How does a small helical protein take hold of a surface that mixes long, positively charged side chains with aromatic rings and polar amides? Charged and polar groups give up water when they are covered and need partners in return, while rings and hydrocarbon ask for a close fit. That is the problem posed by a mostly helical site on the divalent-cation tolerance protein CutA from a Marinimicrobia bacterium.

Here is the target: MNPVIFFTTVENKRKAQSIGNHLVKNRLAACVNIISNIESIYHWKDQLQQDTEFLLMIKSDASKKENIQKIFDNYHPYDLPELIMVTIDDGSIEYLEWMKQNLSKEMDE

And here is our starting minibinder, 86 residues long: GGVGAETKEENAANRKERLAQAKVISARAKAAMKTGDAEEMRKAIKELDELLNLMDADGDDSIVMKLLSDDLEALVEELLQALNKQ

This is the structural model for those sequences.
Amino acid sequence: MNPVIFFTTVENKRKAQSIGNHLVKNRLAACVNIISNIESIYHWKDQLQQDTEFLLMIKSDASKKENIQKIFDNYHPYDLPELIMVTIDDGSIEYLEWMKQNLSKEMDE
Amino acid sequence: GGVGAETKEENAANRKERLAQAKVISARAKAAMKTGDAEEMRKAIKELDELLNLMDADGDDSIVMKLLSDDLEALVEELLQALNKQ
């Protein structure tokens, strides 16, 4: 297992929950944390934007990236959805093993 | 008044419209999965997601709307799984 955290943002809580549930149910994430009411400041089409959004922290394996991208291509509300990946360099053995077990159950199908 | 934008009468009217929309979209979604038409499945997902957003904004906490919402979320999951197998 190559443990990672994927990040994305969405505009409302229902959508955050819907995406998070689909990822966990399909074994594309071991856990999804939803962080409510983040403020995002960025340029879009040369205009400064400030939005309130929801951040998803998607605890997963690097091998799941393509399938997560497919979910985002078909279901993420934004024209350019955030999908960035950060490698988990270390963690508690028990927690990382829990992640591995939850993610590998999809492989039995 | 001018304070509350939605009322109980608005919820009843919205509920009827949402049920009608759900019937049409669900039938098209199921047909698209049966034929394997990826473009129609993606269109159905977008329409279901828009309907779910409208239902969430309505704030209707009736049992019929909660059950409908659960059914539409499950249908989205089915469509996403079908697309992933292609």

Nothing is measured in a lab: both the structures and the effects of the edits are computed.

The binder presents its second and third helices. Its Asp49, Leu52, Asn53, Asp56 and Glu73 gather around the target's Arg14. Its Ile45, Val76 and Leu80 lean on the target's Tyr75, and its Arg42 and Leu83 on the target's Asn74. Its Glu77 and Gln81 face the target's His22, Lys25 and Asn26. Each step edits the current lead, the best design so far.

We begin with L52V+E73D, which is predicted to reduce affinity sharply. In the starting binder, Leu52 rests against the target's Arg14, while Glu73 forms a salt bridge with that arginine and a hydrogen bond to the target's Ser18. The variant cannot be placed reliably. Both edits keep the chemistry but shorten the side chain, which suggests that reach matters at one position or both.

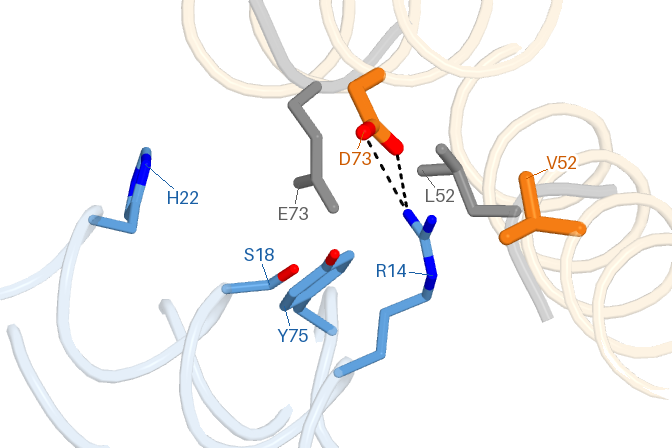
E73D and L52V beside the target's Arg14, Ser18, His22 and Tyr75, with old side chains gray, new ones orange and target residues blue. In every panel, a dashed line is a polar contact in that particular model; some don't hold up in repeat predictions, and the text doesn't count them.

By the model's reckoning, N53D+V76I binds about as well as the current lead. The binder's Asp53 turns a hydrogen bond with the target's Arg14 into a salt bridge and hydrogen-bonds to the target's Asn12, while Ile76 sits against the target's Tyr75 as valine does. An exposed charge pair may earn little more than it costs in lost water. We keep the starting design.

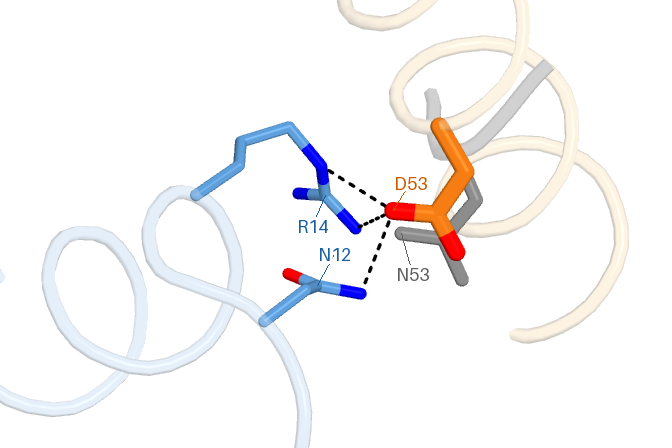
N53D with the target's Asn12 and Arg14.

Our model estimates that N53D+E77D+Q81K boosts binding. The binder's Asp53 again pairs with the target's Arg14. On helix 3, shortening Glu77 to aspartate trades a salt bridge with the target's Lys25 for hydrogen bonds to its His22 and Asn26. The binder's Lys81 lies against that asparagine, where glutamine made a hydrogen bond. The shorter acid may suit this polar patch, although no edit is isolated here. All three go forward.

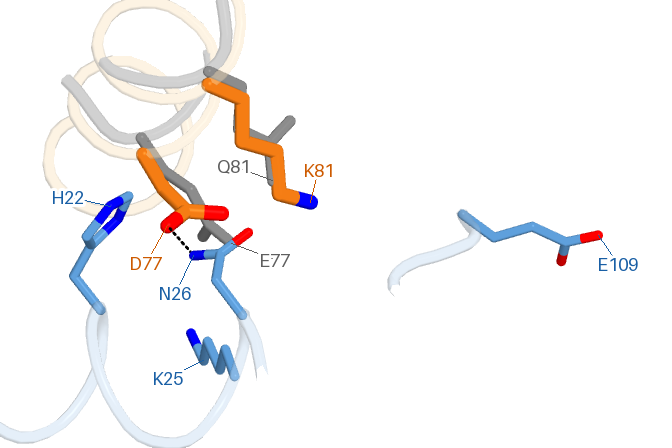
E77D and Q81K with the target's His22, Lys25, Asn26 and Glu109.

The L72A+D77E variant is expected to bind more weakly than this new lead. Restoring the binder's Glu77 recovers the salt bridge to the target's Lys25 but gives up the hydrogen bonds to its His22 and Asn26. That supports aspartate, with a caveat: the binder's Leu72 makes no lasting target contact, but trimming it could loosen the binder's own fold.

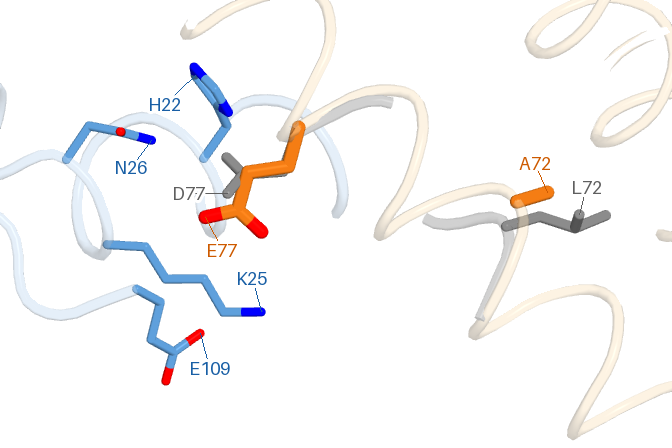
D77E and L72A, shown with the target's His22, Lys25, Asn26 and Glu109.

The next step, L52P+D77S, greatly reduces predicted affinity. No dependable complex emerges, so we reason from what is removed: the binder's Leu52 against the target's Arg14, and its Asp77 bonded to the target's His22 and Asn26. Proline lacks the backbone hydrogen that a helix uses and may distort helix 2, while serine sacrifices charge and reach.

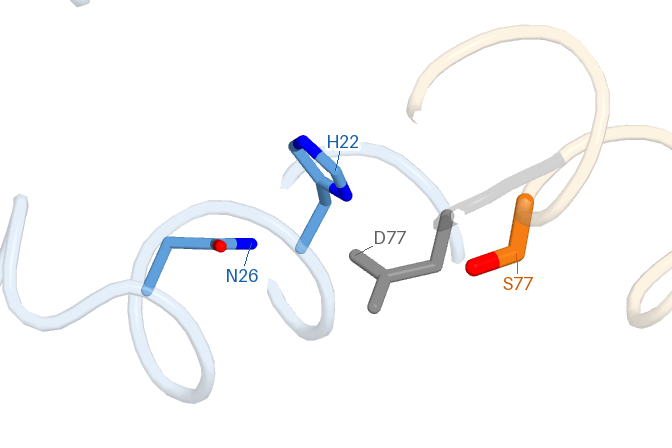
D77S beside the target's His22 and Asn26.

By the model's reckoning, D56E+K81E is a weaker binder than the current lead. Glu56 loses aspartate's steady contact with the target's Arg14, Glu81 only grazes the target's His22 and Asn26, and the binder's Asp77 lets go of that asparagine. Perhaps a new acid one helical turn from Asp77 unsettles it.

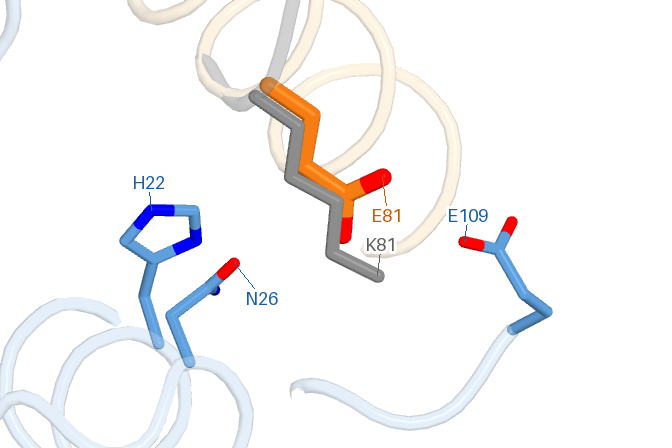
K81E with the target's His22, Asn26 and Glu109.

Our model estimates that R42Q+L80T diminishes binding drastically. In the current lead, Arg42 hydrogen-bonds to the target's Asn74, and Leu80 nestles against the target's His22 and Tyr75. The variant finds no convincing position. Threonine is shorter and more polar than leucine and probably covers those rings poorly, though losing the arginine may contribute too.

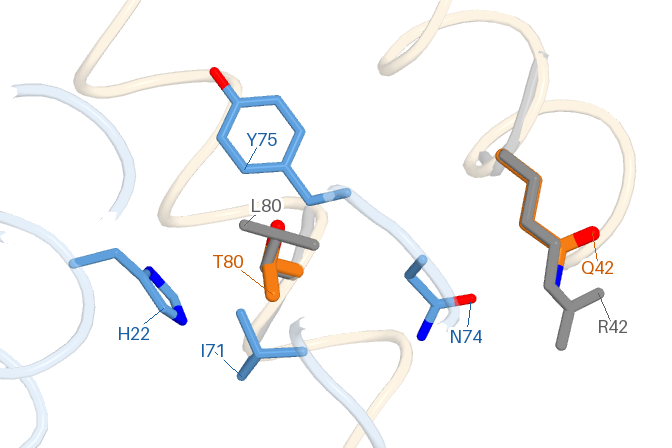
L80T and R42Q, laid onto the earlier design's pose, with the target's His22, Ile71, Asn74 and Tyr75.

The D49E+D56Y+D77H+L83H variant is predicted to bind far more weakly than the current lead. These edits disturb the binder's salt bridges from Asp49 to the target's Arg14 and Lys15, its Asp56 contact with that arginine, its Asp77 hydrogen bonds, and its Leu83 contact with the target's Asn74. With so much altered and no trustworthy structure, we cannot assign the blame.

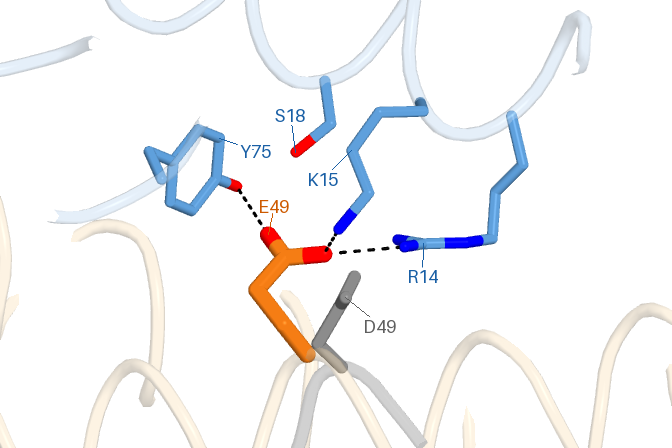
D49E among the target's Arg14, Lys15, Ser18 and Tyr75.

The D56Y+V76M+L80M substitutions reduce modelled affinity. The new side chains keep their predecessors' partners, and Met80 also reaches the target's Ile71. Elsewhere, the binder's Asp49 gains a hydrogen bond to the target's Tyr75, but its Asp77 loses one to the target's Asn26. Its Asp53 pairs with the target's Lys15 while approaching the like-charged Glu11 there. The added bulk may shift the binder at a net cost.

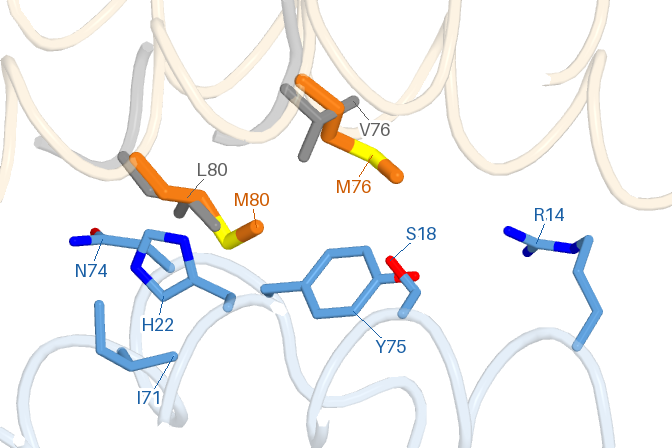
L80M and V76M with target residues including His22, Ile71, Asn74 and Tyr75.

By the model's reckoning, D56W+N84M is a stronger binder than the current lead. Trp56 lies against the target's Arg14, and a broad aromatic ring is a good partner for arginine's flat, charged end. Where the binder's Asn84 touches only the target's Lys70, Met84 spreads over the target's Asn67, Lys70 and Ile71, with a backbone hydrogen bond to the lysine. The binder's Glu73 and Val76 also pick up the target's His22, and its Leu80 the target's Ile71. Securing both ends may seat the middle better. Both edits are carried forward.

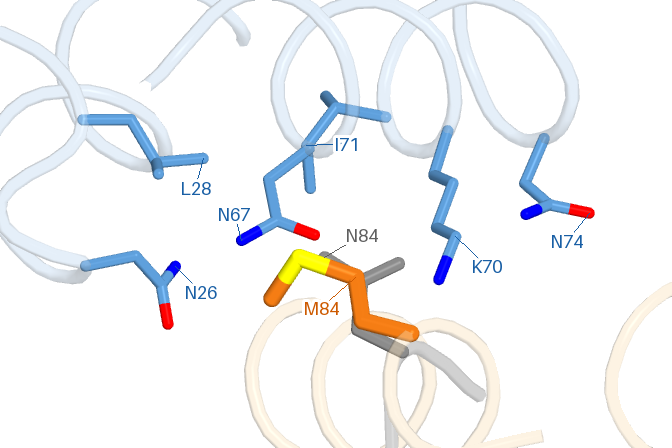
N84M with target residues including Asn67, Lys70, Ile71 and Asn74.

Our model estimates that G2N+A5G+V76I leaves binding essentially unchanged. Binder positions 2 and 5 have no stable contact with the target, and Ile76 meets the target's His22 and Tyr75 just as valine does. The binder's Asp49 adds a hydrogen bond to that tyrosine without evident benefit, and the current lead stays.

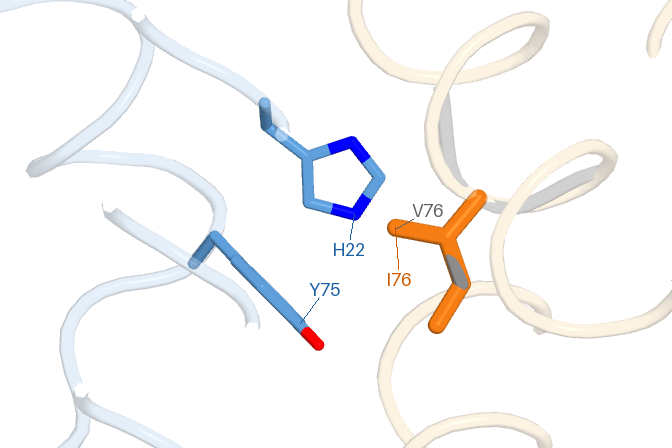
V76I against the target's His22 and Tyr75.

The R42Y+E73R variant is expected to show much weaker binding than the current lead. The binder's Glu73 pairs with the target's Arg14 and hydrogen-bonds to its Ser18 and His22, so reversing the charge would set arginine against arginine. Repulsion is a plausible cause, but the variant's placement is uncertain, and it also replaces the binder's Arg42, which hydrogen-bonds to the target's Asn74.

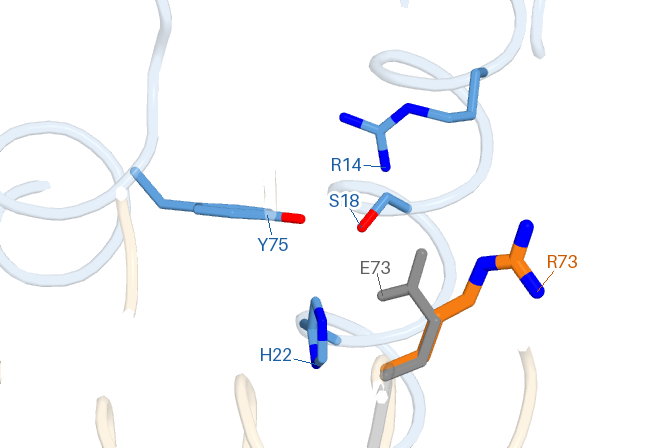
E73R, laid onto the earlier design's pose, with the target's Arg14, Ser18, His22 and Tyr75.

The M33I+L67K+V76I+A82I substitutions enhance predicted affinity, and all four join the current lead. Only Ile76 steadily touches the target, at its His22 and Tyr75, and the binder's Asp49 gains a hydrogen bond to that tyrosine. Yet we have seen both features in a neutral step, so the contacts do not explain the gain. The other edits might act through the binder's own packing.

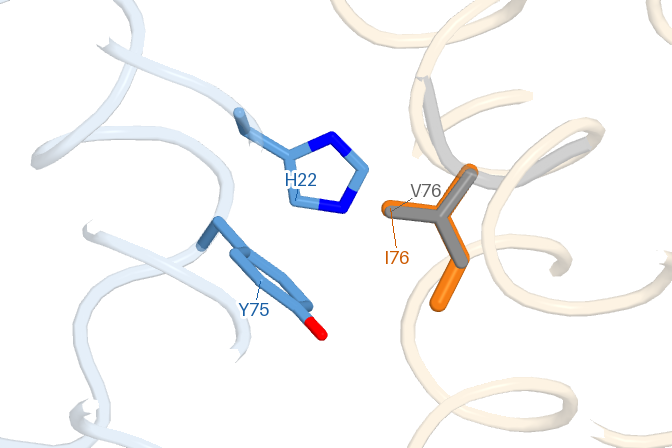
V76I with the target's His22 and Tyr75.

By the model's reckoning, I76A+L80A+M84R is a far weaker binder than the current lead. The binder's Ile76, Leu80 and Met84 form a hydrophobic ridge along helix 3, running from the target's His22 and Tyr75 across its Ile71 to its Asn67, Lys70 and Met107. No reliable arrangement is found for the variant. The alanines probably flatten that ridge, while arginine would bring positive charge toward the target's lysine.

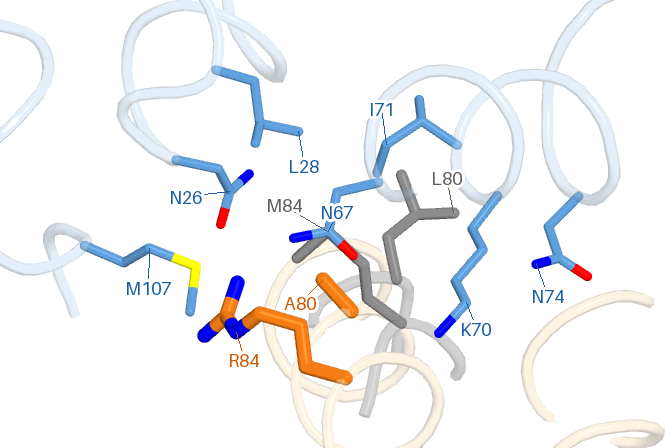
M84R and L80A, laid onto the earlier design's pose, with target residues including Asn67, Lys70, Ile71 and Met107.

Our model estimates that L52R+E73L+D77E+L83R severely diminishes binding. The target's Arg14 would lose its salt bridge from the binder's Glu73 and meet another arginine in place of the binder's Leu52. That looks costly, but the binder's Asp77 network and its Leu83 contact with the target's Asn74 are also at stake, and there is no clear complex to inspect.

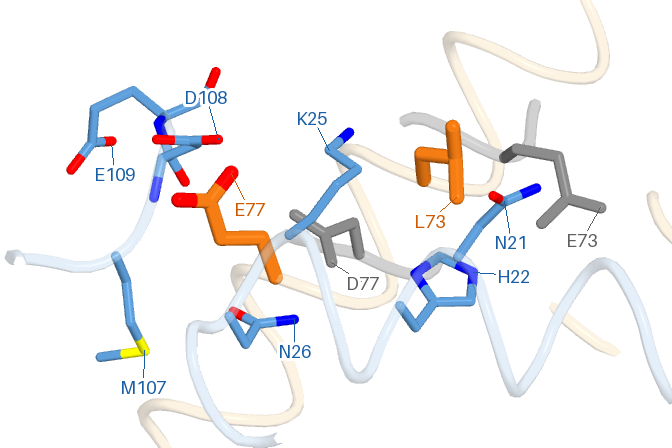
E73L and D77E, laid onto the earlier design's pose, with target residues including His22, Lys25 and Asn26.

The W56E+E73L+D77E variant is predicted to bind much more weakly than the current lead. Glu56 merely brushes the target's Arg14, and Leu73, unable to form a salt bridge, scarcely meets the target's Arg14 and Ser18. Glu77 holds the target's His22 but loses its Asn26 and Lys25, both of which Asp77 reaches in the current lead. The binder's Asp49 also slips off the target's Tyr75, and its Ile76 off the target's His22. A new acid at binder position 56 apparently cannot make up for these losses.

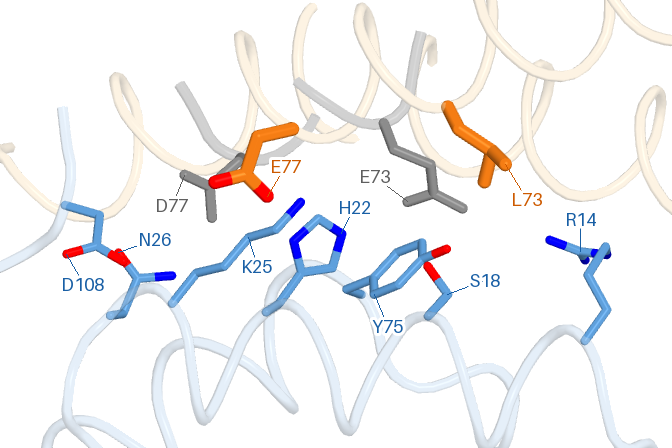
D77E and E73L with target residues including Arg14, Ser18, His22, Lys25 and Asn26.

The D49T+L80Y+K81H+M84H substitutions reduce computed affinity steeply. Threonine removes the charge that pairs with the target's Arg14 and Lys15, and His81 replaces a lysine that hydrogen-bonds to the backbone of the target's Asp108. At binder positions 80 and 84, rigid, more polar rings may fit poorly around the target's Ile71. Without a settled structure, each remains a suspect.

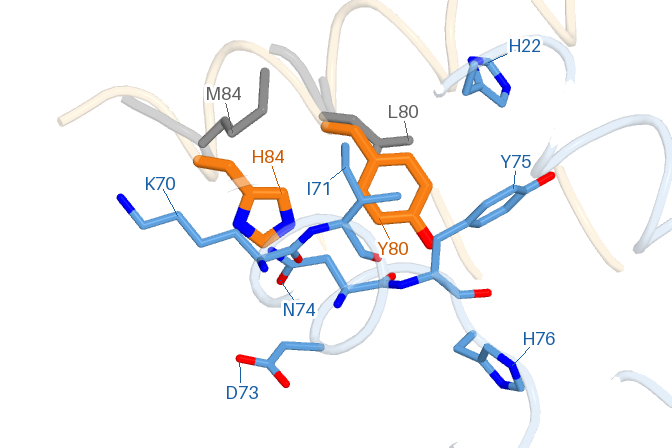
M84H and L80Y, laid onto the earlier design's pose, with target residues including His22, Lys70, Ile71 and Tyr75.

By the model's reckoning, E73K+D77K is a dramatically weaker binder than the current lead. The binder's Glu73 and Asp77 form salt bridges with the target's Arg14 and Lys25, respectively, and both hydrogen-bond to its His22. The variant has no credible bound position, and the simplest inference is that the lysines turn attraction into repulsion.

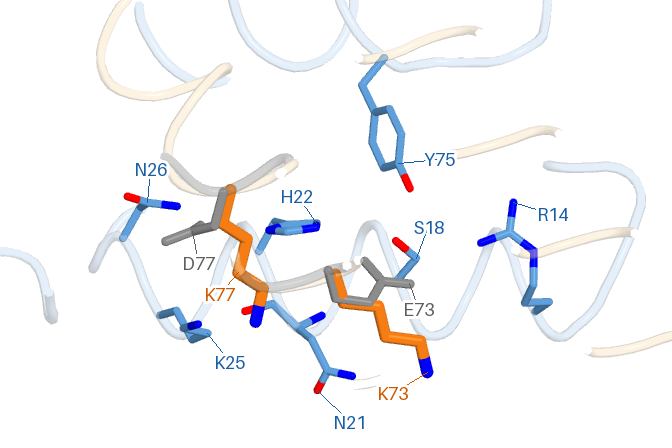
D77K and E73K, laid onto the earlier design's pose, with target residues including Arg14, His22, Lys25 and Asn26.

Our model estimates that L52T+W56Q greatly diminishes binding. Both new side chains still touch the target's Arg14, so a change of partners does not account for it. The quality of contact may differ, since leucine and tryptophan offer the arginine a broad nonpolar surface that smaller, polar residues cannot match.

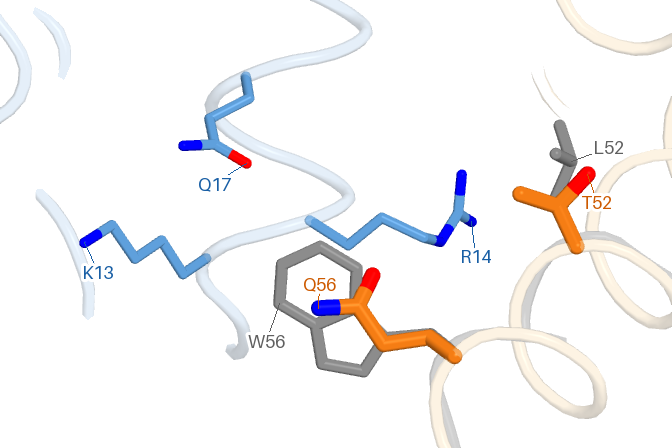
W56Q and L52T beside the target's Lys13, Arg14 and Gln17.

The best design overall therefore carries M33I+N53D+D56W+L67K+V76I+E77D+Q81K+A82I+N84M. It is predicted to bind far better than the start, through a confidently modelled interface.

Its sequence is: GGVGAETKEENAANRKERLAQAKVISARAKAAIKTGDAEEMRKAIKELDELLDLMWADGDDSIVMKKLSDDLEALIDELLKILMKQ

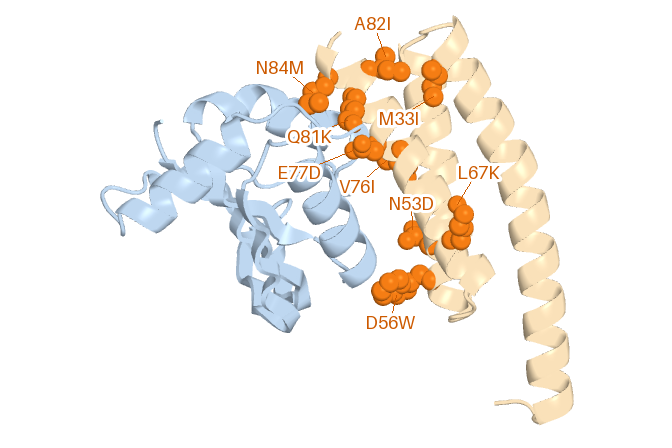
The whole final complex, with the target pale blue, the binder pale orange and side chains that differ from the start as orange spheres.

So what does this target want? Around its Arg14 and Lys15, the predictions favor acids combined with nonpolar cover: on the binder, Asp49, Asp53 and the longer Glu73, together with Leu52 and Trp56. Facing the target's His22, Lys25 and Asn26, they favor a short acid at binder position 77, with Lys81 beside it.

Across the target's His22, Tyr75 and Ile71, they favor a hydrophobic ridge on the binder: isoleucine or valine at 76, leucine at 80 and methionine at 84. The binder's Ile45 flanks the target's Tyr75, and its Arg42 and Leu83 flank the target's Asn74.

Because the edits come in groups, these preferences are firmer as a pattern than for any one residue. The predictions argue against positive charge at binder positions 52, 73 and 77, against shortening or removing the acid at 73, against proline within helix 2, and against making the ridge or the cover over the target's arginine smaller or more polar. What they favor is acids of suitable reach, set beside closely fitting nonpolar side chains.